Side-chain preferences of a minibinder against an Hsp90 activator homologue from Nocardia

The surface covered by the binder runs across helices, strands and loops, and combines hydrophobic side chains with acidic residues and many arginines. It belongs to a Nocardia protein containing an Activator of Hsp90 ATPase homologue 1/2-like C-terminal domain. The binder is a 63-residue chain with two helices. Every structure and binding outcome here is computed, and nothing was measured.

Target sequence: MIADPQSNPAAVELGNFFPRPPVAVWRALTEPDLLARWLLRPTGFEPSAGTRFRFTAAVSEVDEVTCEVLAARPFEQLTYSWTYSRAAHPTPWIVDWALWPQGRGTRLLLTHTGFDIADRRQRMVRNAMERGWKRRVLPRLEEVMRPSG

Starting binder: MEEEESESDEDNEEFAKAFFLFMRLMNRLQDLEENSDDSGDEKTNKEIETLYEQLDEIIDKFF

Here is the predicted structure of the unmutated complex.
Amino acid sequence: MIADPQSNPAAVELGNFFPRPPVAVWRALTEPDLLARWLLRPTGFEPSAGTRFRFTAAVSEVDEVTCEVLAARPFEQLTYSWTYSRAAHPTPWIVDWALWPQGRGTRLLLTHTGFDIADRRQRMVRNAMERGWKRRVLPRLEEVMRPSG
Amino acid sequence: MEEEESESDEDNEEFAKAFFLFMRLMNRLQDLEENSDDSGDEKTNKEIETLYEQLDEIIDKFF
Repeated sequence: MIADPQSNPAAVELGNFFPRPPVAVWRALTEPDLLARWLLRPTGFEPSAGTRFRFTAAVSEVDEVTCEVLAARPFEQLTYSWTYSRAAHPTPWIVDWALWPQGRGTRLLLTHTGFDIADRRQRMVRNAMERGWKRRVLPRLEEVMRPSG
Repeated sequence: MEEEESESDEDNEEFAKAFFLFMRLMNRLQDLEENSDDSGDEKTNKEIETLYEQLDEIIDKFF
């Protein structure tokens, strides 16, 4: 397969399929109690462009991620910026969730950008985030999406 | 109180700890490397090496 000219080698791009309709996947991306179970707890979140919100965790009183919703199209797209609040050189990351109906389920694509991979440190961060999304975060999203029994 | 306890997922706290620790160490590494370019300070260089080792360990063990 030839390289897609729109492919961004600096980005993290991860796809998942869920045997659930897009509305169910959308709820997992946007409802605070669901988000807290698989990602981080949001404060002040609404899926509306321009909303400023934060991700926090009980384990730290001073660390937070400052975010702004850049796009929100229900059941189709959620995009927000992601800035670690204690960064010496805060460079916003962009986290994008795209949803596509596929059969009776949903194809979900995570795209995470904002890394300059010519910089060794930022390359390490991009690789770490890719592992964290793939090995820790998205598997928990799969668990949240399963019917509890 | 019971509502908060029943909705808490302790697993996310482990990821949050790892993520925030990683970001703190990366910030310190960036600060040291950018501010020590003109210095041959042996203590600073050793701290930089230690930070790289700690960051690799977090990636391997927690991500």

Each candidate is compared with its parent, the best design so far, and carries several substitutions that share responsibility for the outcome. Substitutions always refer to the binder, and the partners they contact belong to the target.

The first candidate carries F20L, L29E and E33K. In the first helix, Phe20 lies against the target's Asp63, Glu64, Val65 and Tyr84, while Leu29 touches Arg121 and Glu33 forms a salt bridge with it. If the binder takes on these changes, its engagement will likely be severely impaired. No reliable binding arrangement emerges. Losing the ring and placing a positive charge beside arginine are both plausible causes.

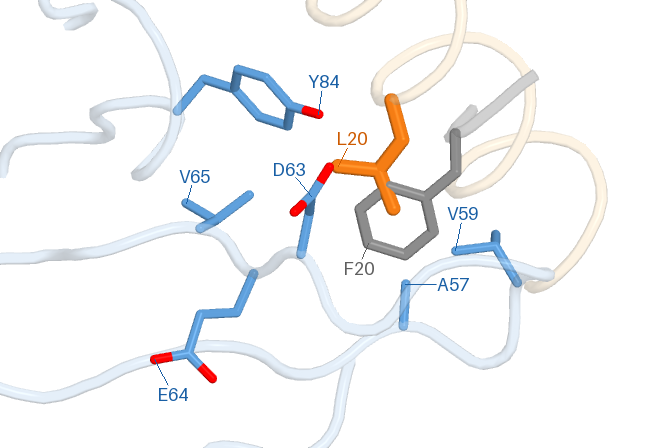
F20L near the target's Asp63, Val65 and Tyr84, with the old side chain gray, the new one orange and target residues blue. These views use one predicted model apiece and draw its polar contacts as dashes; some don't hold up in repeat predictions, and the text doesn't count them.

M23E, N27D and Q30A alter the same helix. Met23 contacts the target's Tyr84 and Trp93, Asn27 hydrogen-bonds to the Arg86 backbone, and Gln30 touches His89 and Arg121. In silico, affinity declines. Asp27 finds backbone hydrogen bonds at Ala88 and His89, but Glu23 loses Trp93 and Ala30 loses Arg121. A carboxylate probably suits the aromatic surroundings of position 23 poorly.

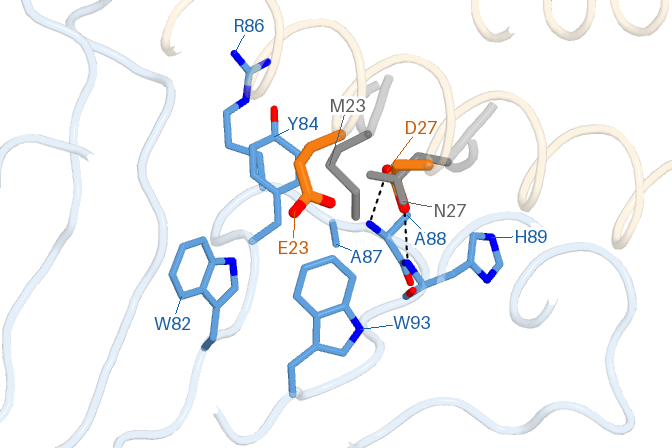
N27D and M23E near the target's Tyr84, Ala88, His89 and Trp93.

E7P, M23Q and N27V combine a loop residue lacking stable contacts with the same methionine and asparagine. Under these substitutions, predicted affinity hardly moves. Gln23 also loses the target's Trp93, and both it and Val27 touch Tyr84. The Trp93 contact thus seems dispensable here, pointing toward charge as a problem in the previous candidate.

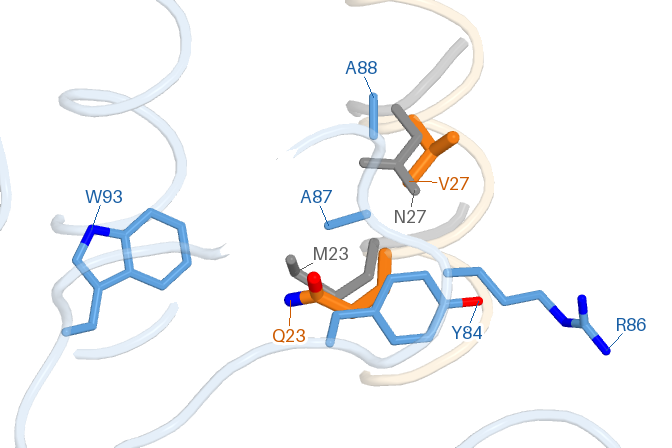
N27V and M23Q near the target's Tyr84, Arg86 and Trp93.

A16G, Q30E and I59V span both helices. Ala16 grazes the target's Leu40, Ala57 and Val59, Gln30 touches His89 and Arg121, and Ile59 contacts Ala128 and Arg131. Computed affinity turns out higher, making this the new parent. Glu30 adds a hydrogen bond to His89, and the binder's Val59 bonds through its backbone to Arg131. These bonds may help, as may a closer fit around smaller side chains.

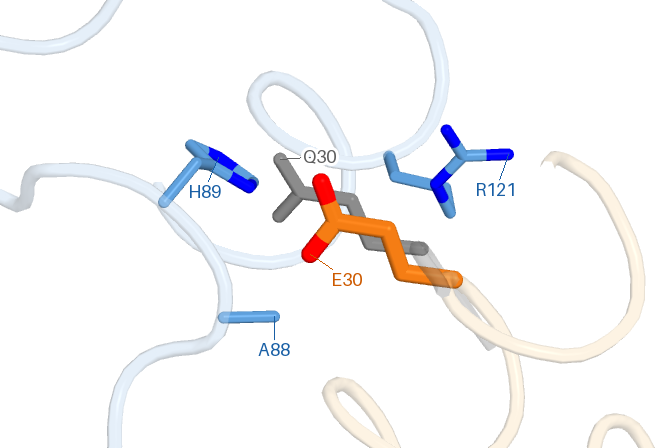
Q30E near the target's Ala88, His89 and Arg121.

Next come E13D, F15L and R24Y. Glu13 skims the target's Ala58 and Val59, Phe15 rests against Gly132 and Val137, and Arg24 pairs with Asp63 while lying near Arg86. Modelled binding remains comparable, and the parent stays. Leu15 shifts to Arg136 and Tyr24 only brushes Tyr84. Relief of repulsion from Arg86 might offset the lost salt bridge.

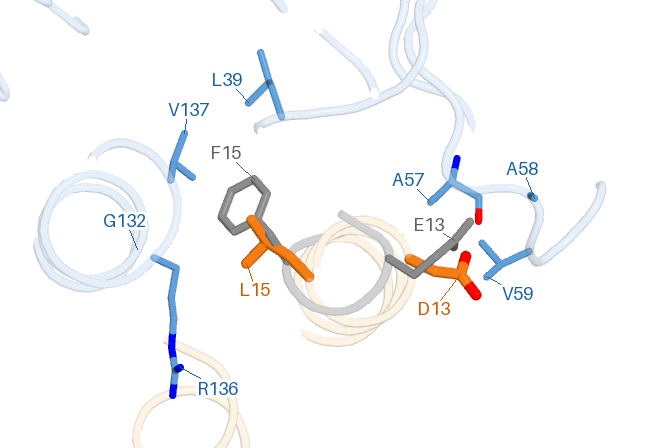
F15L and E13D near the target's Ala58, Gly132, Arg136 and Val137.

F20Y, F22L and Y52K change aromatic residues: Phe20 lies between the target's Ala57, Val65 and Tyr84, Phe22 against Val125 and Ala128, and Tyr52 against Met124. With these changes, engagement will likely be impaired. Tyr20 keeps its partners and hydrogen-bonds to the Phe55 backbone, but Leu22 scarcely reaches Ala128 and Lys52 has no lasting contact. Reduced coverage of the target's hydrophobic helix is a plausible cost.

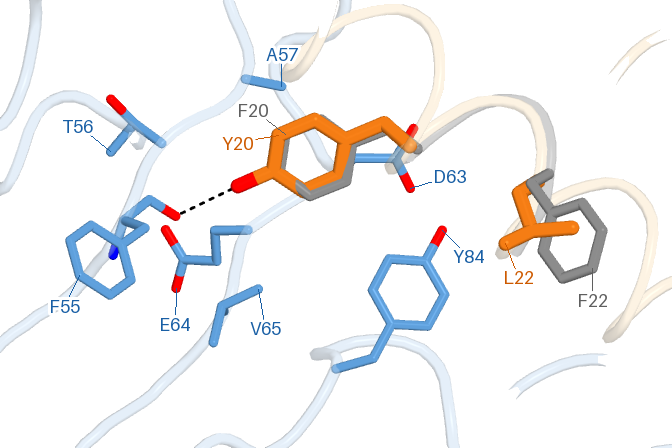
F20Y and F22L, with target residues including Phe55, Val65 and Tyr84.

N12Q, L29A and F63Y follow. Asn12 hydrogen-bonds to the target backbone at Ala36 and Trp38 and lies against Trp38, Leu29 touches Arg121, and the terminal Phe63 covers Ala128, Arg131 and Gly132. In silico, affinity falls below the parent's. Gln12 makes only glancing contacts, Ala29 loses Arg121, and Tyr63 keeps its packing without the backbone bond to Arg131. Looser contact at both ends of the interface may be responsible.

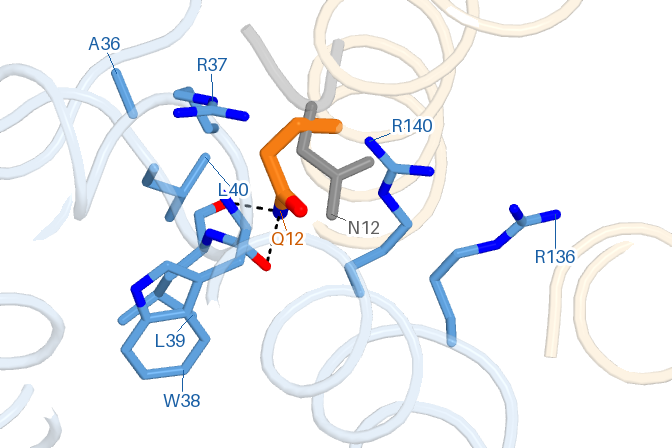
N12Q near the target's Ala36, Trp38 and Arg140.

E4Y, E10W and E13Y lie near the amino terminus. Glu4 has no stable partner, Glu10 makes a backbone hydrogen bond to the target's Arg140, and Glu13 grazes Ala58 and Val59. Under these substitutions, expected affinity holds level. Tyr4 brushes Arg146 and the other new rings find no lasting partner, suggesting that these positions are peripheral.

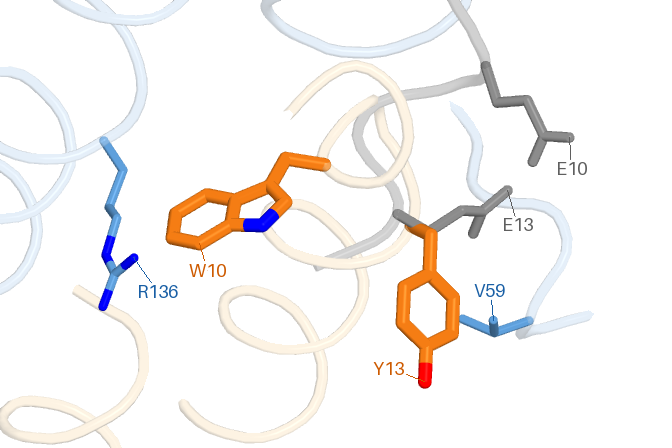
E10W and E13Y with the target's Val59 and Arg136, the old binder overlaid on the new pose.

In the candidate with D11N, M23D and N27W, the original Asp11 pairs with the target's Arg41, Met23 contacts Tyr84 and Trp93, and Asn27 bonds to the backbone of Arg86 and Ala88. Predicted affinity turns out far lower. The salt bridge and those hydrogen bonds disappear, Asp23 retains only Tyr84, and Trp27 rests on Ala87. An acid at position 23 is again suspect, and tryptophan may crowd the loop.

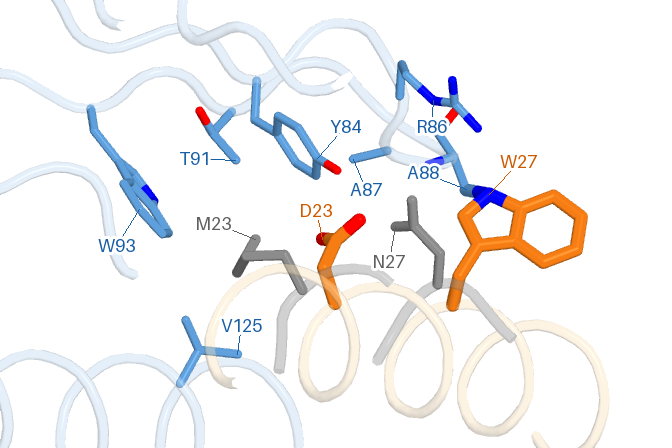
N27W and M23D near the target's Tyr84, Ala87 and Trp93.

D11N, M23F and E30Q revisit that aspartate and methionine, along with Glu30, which bonds to the target's His89. Modelled binding deteriorates. Phe23 reaches Trp82 and Met129 as well as Tyr84 and Trp93, but Asn11 loses Arg41 and Gln30 loses His89. Wider hydrophobic contact apparently cannot outweigh the polar losses, or the rigid ring itself fits poorly.

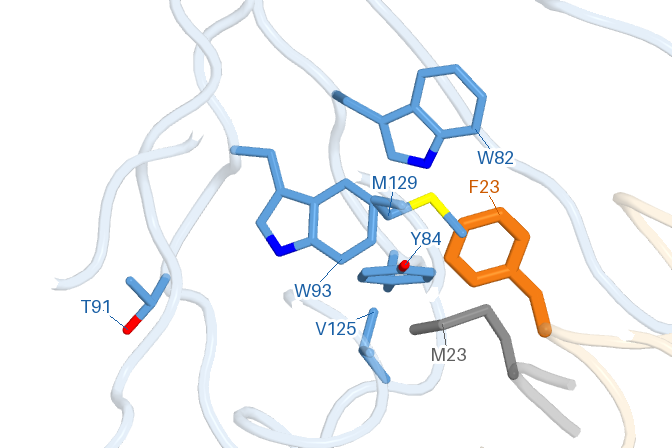
M23F among the target's Trp82, Tyr84, Trp93 and Met129.

E2M, F19H and D60A affect the unengaged Glu2, Phe19 among the target's Val65, Trp82, Trp93 and Met129, and Asp60 at the edge of Arg131. With these changes, engagement will likely be preserved. His19 keeps only Met129. New binder contacts, including a salt bridge from Glu14 to Arg136, may compensate.

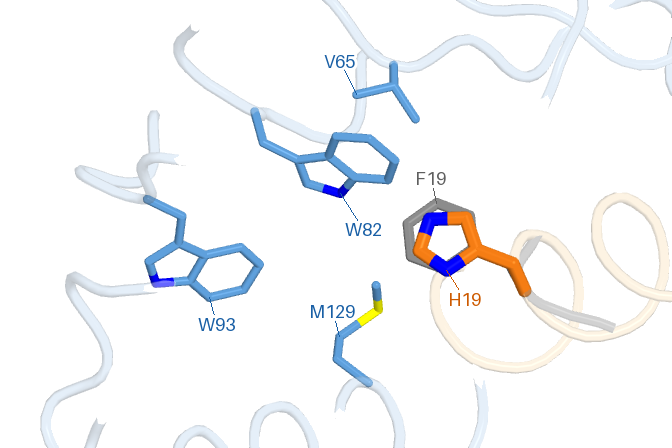
F19H near the target's Val65, Trp82, Trp93 and Met129.

E33R, D60N and F62V replace Glu33, paired with the target's Arg121, Asp60, grazing Arg131, and Phe62, whose backbone bonds to Arg136. In silico, affinity declines. Val62 keeps that bond, but Arg33 now faces a like charge, and the binder's Glu34 also loses its bridge to Arg121. Repulsion is a likely contributor, consistent with the earlier lysine at position 33.

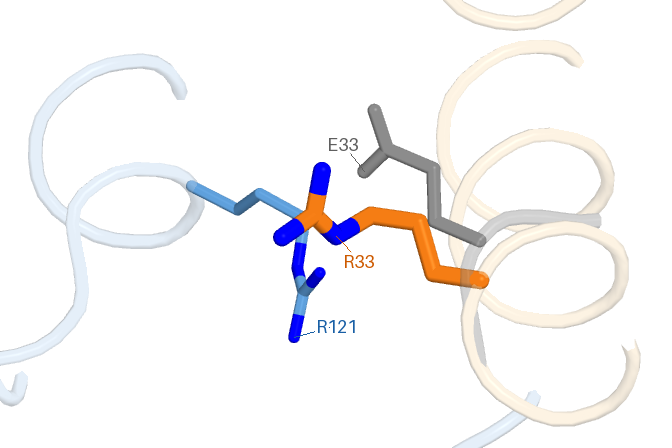
E33R beside the target's Arg121.

R24V, L29E and F62W alter Arg24, paired with the target's Asp63, Leu29, against Arg121, and Phe62, bonded to Arg136. Under these substitutions, computed affinity drops sharply. Val24 loses the salt bridge, Trp62 trades the hydrogen bond for packing, and Glu29 touches Arg121 without pairing with it. Since R24Y was tolerated, the lost bridge alone seems an insufficient explanation.

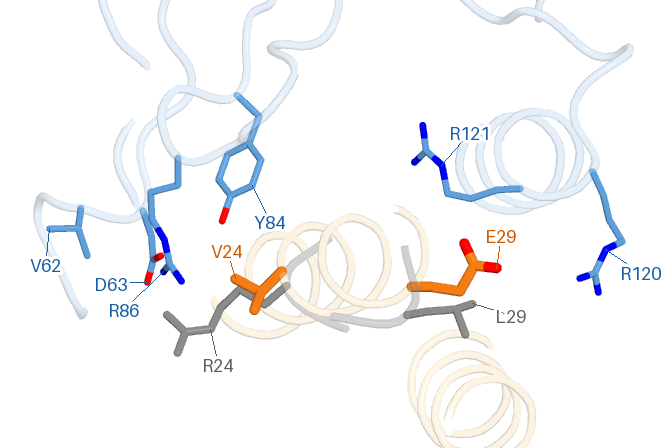
R24V and L29E near the target's Asp63, Arg86 and Arg121.

E2L, E13V and K17A involve the unengaged Glu2, and Glu13 and Lys17, which both approach the target's Val59. Predicted affinity turns out essentially unchanged. Val13 still grazes that residue and Ala17 still lies against it, so this edge appears to need neither charge.

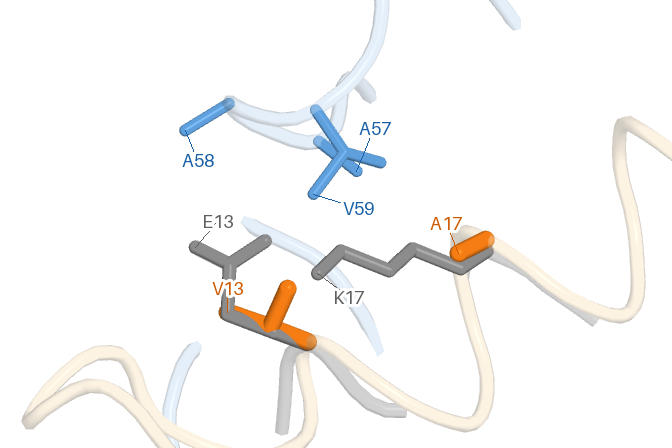
K17A and E13V near the target's Ala57, Ala58 and Val59.

F15Y, F20H and E33R replace Phe15, against the target's Gly132 and Val137, Phe20, against Val65 and Tyr84, and Glu33, paired with Arg121. Modelled binding deteriorates greatly. No dependable pose is found. As in the first candidate, loss of Phe20 coincides with charge reversal at position 33, and the two may compound each other.

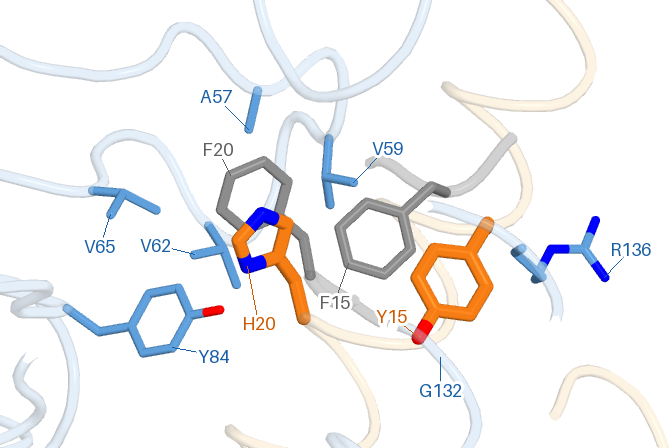
F20H and F15Y near the target's Val65, Tyr84, Gly132 and Arg136.

N12F, N27V and E30Q replace residues that hydrogen-bond to the target: Asn12 at Ala36 and Trp38, Asn27 at Arg86 and Ala88, and Glu30 at His89. With these changes, engagement will likely be enhanced, and this candidate becomes the parent. Phe12 lies against Trp38 and Arg140, Val27 meets Tyr84, Gln30 touches Arg121, and the binder's Asp9 gains a salt bridge to Arg140. N27V and E30Q appeared earlier without a gain, making Phe12 a plausible, though unisolated, contributor. The His89 bond seems inessential.

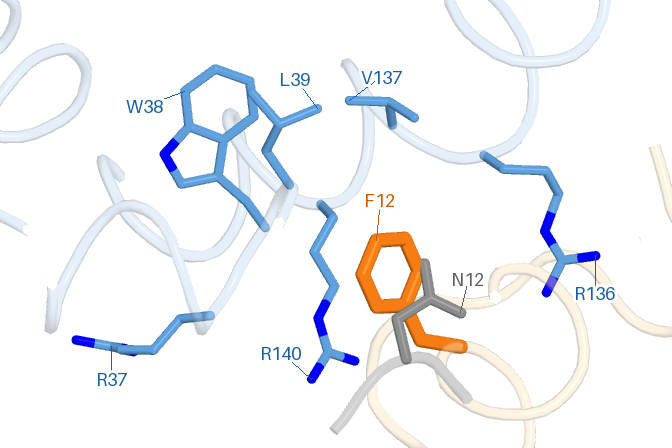
N12F near the target's Trp38 and Arg140, the old binder overlaid on the new pose.

S8K, G16R and M26V change Ser8, skimming the target's Arg140, the unengaged Gly16, and Met26, against Arg121 and Val125. In silico, affinity is on par with the parent's. Arg16 bonds to the backbone of Ala36 and Leu39, while Lys8 nears the like-charged Arg146 and Val26 keeps only Val125. Gains and losses may cancel, and position 16 apparently need not be small.

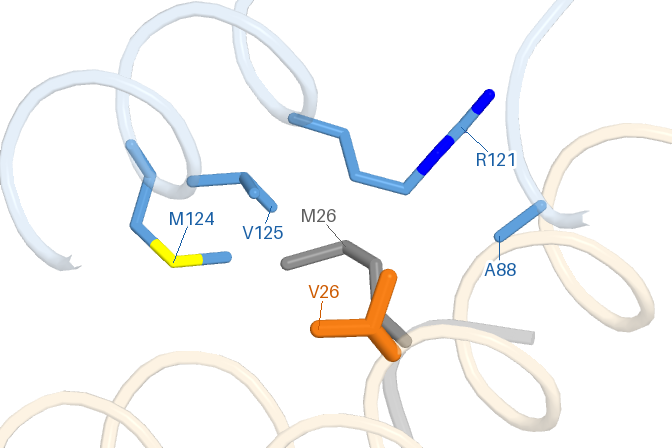
M26V near the target's Arg121, Met124 and Val125.

E5Q, D9N and L29Y affect the unengaged Glu5, Asp9, paired with the target's Arg140, and Leu29, against Arg121. Under these substitutions, expected affinity moves downward. Asn9 reduces the salt bridge to a hydrogen bond. Tyr29 reaches Arg120 and Met124 and keeps Arg121, but the binder's Tyr52 and Leu55 lose Arg120 and Met124 respectively, suggesting that the ring displaces the second helix.

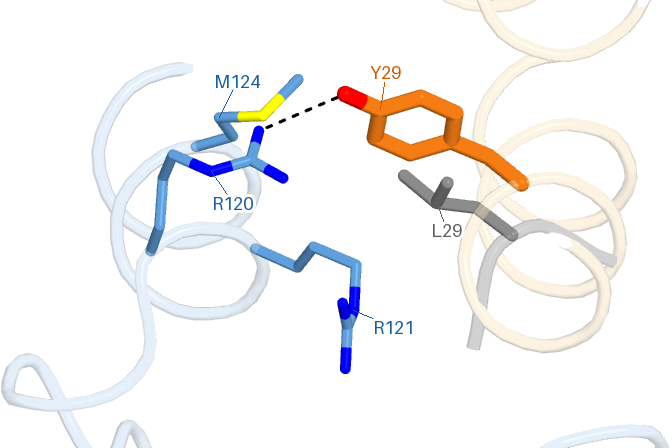
L29Y near the target's Arg120, Arg121 and Met124.

The best design carries N12F, A16G, N27V and I59V, with position 30 restored to glutamine. It is predicted to bind better than the starting design, with a confidently modelled interface.

Final binder: MEEEESESDEDFEEFGKAFFLFMRLMVRLQDLEENSDDSGDEKTNKEIETLYEQLDEIVDKFF

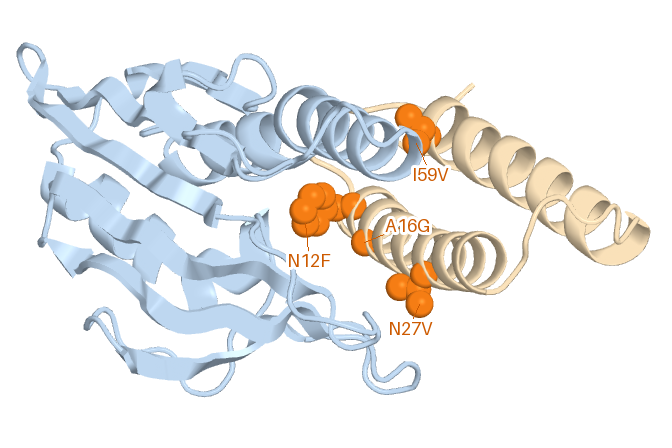
The final complex, with the target pale blue, the binder pale orange and side chains that differ from the start as orange spheres.

The predictions favor a hydrophobic binder face bordered by acids. Phe20 fills the site around the target's Val65 and Tyr84, flanked by Met23 and Val27, and Phe12 covers Trp38 and Arg140. Phe22, Tyr52, Leu55 and Phe63 cover the target helix from Met124 to Arg131, while Leu29 rests on Arg121. Glu33 and Glu34 pair with Arg121, and Asp9 with Arg140. Binder positions 2, 4, 10, 13 and 17 appear permissive, and Phe15, Phe19 and Met26 each tolerate a smaller replacement.

The predictions argue against positive charge at binder position 33, acids at 23, and replacing Phe20, Leu29 or Phe62, although each of these lessons rests on combined substitutions. They also caution against bulk for its own sake, since larger rings at 23 and 29 add contacts in candidates whose computed affinity falls.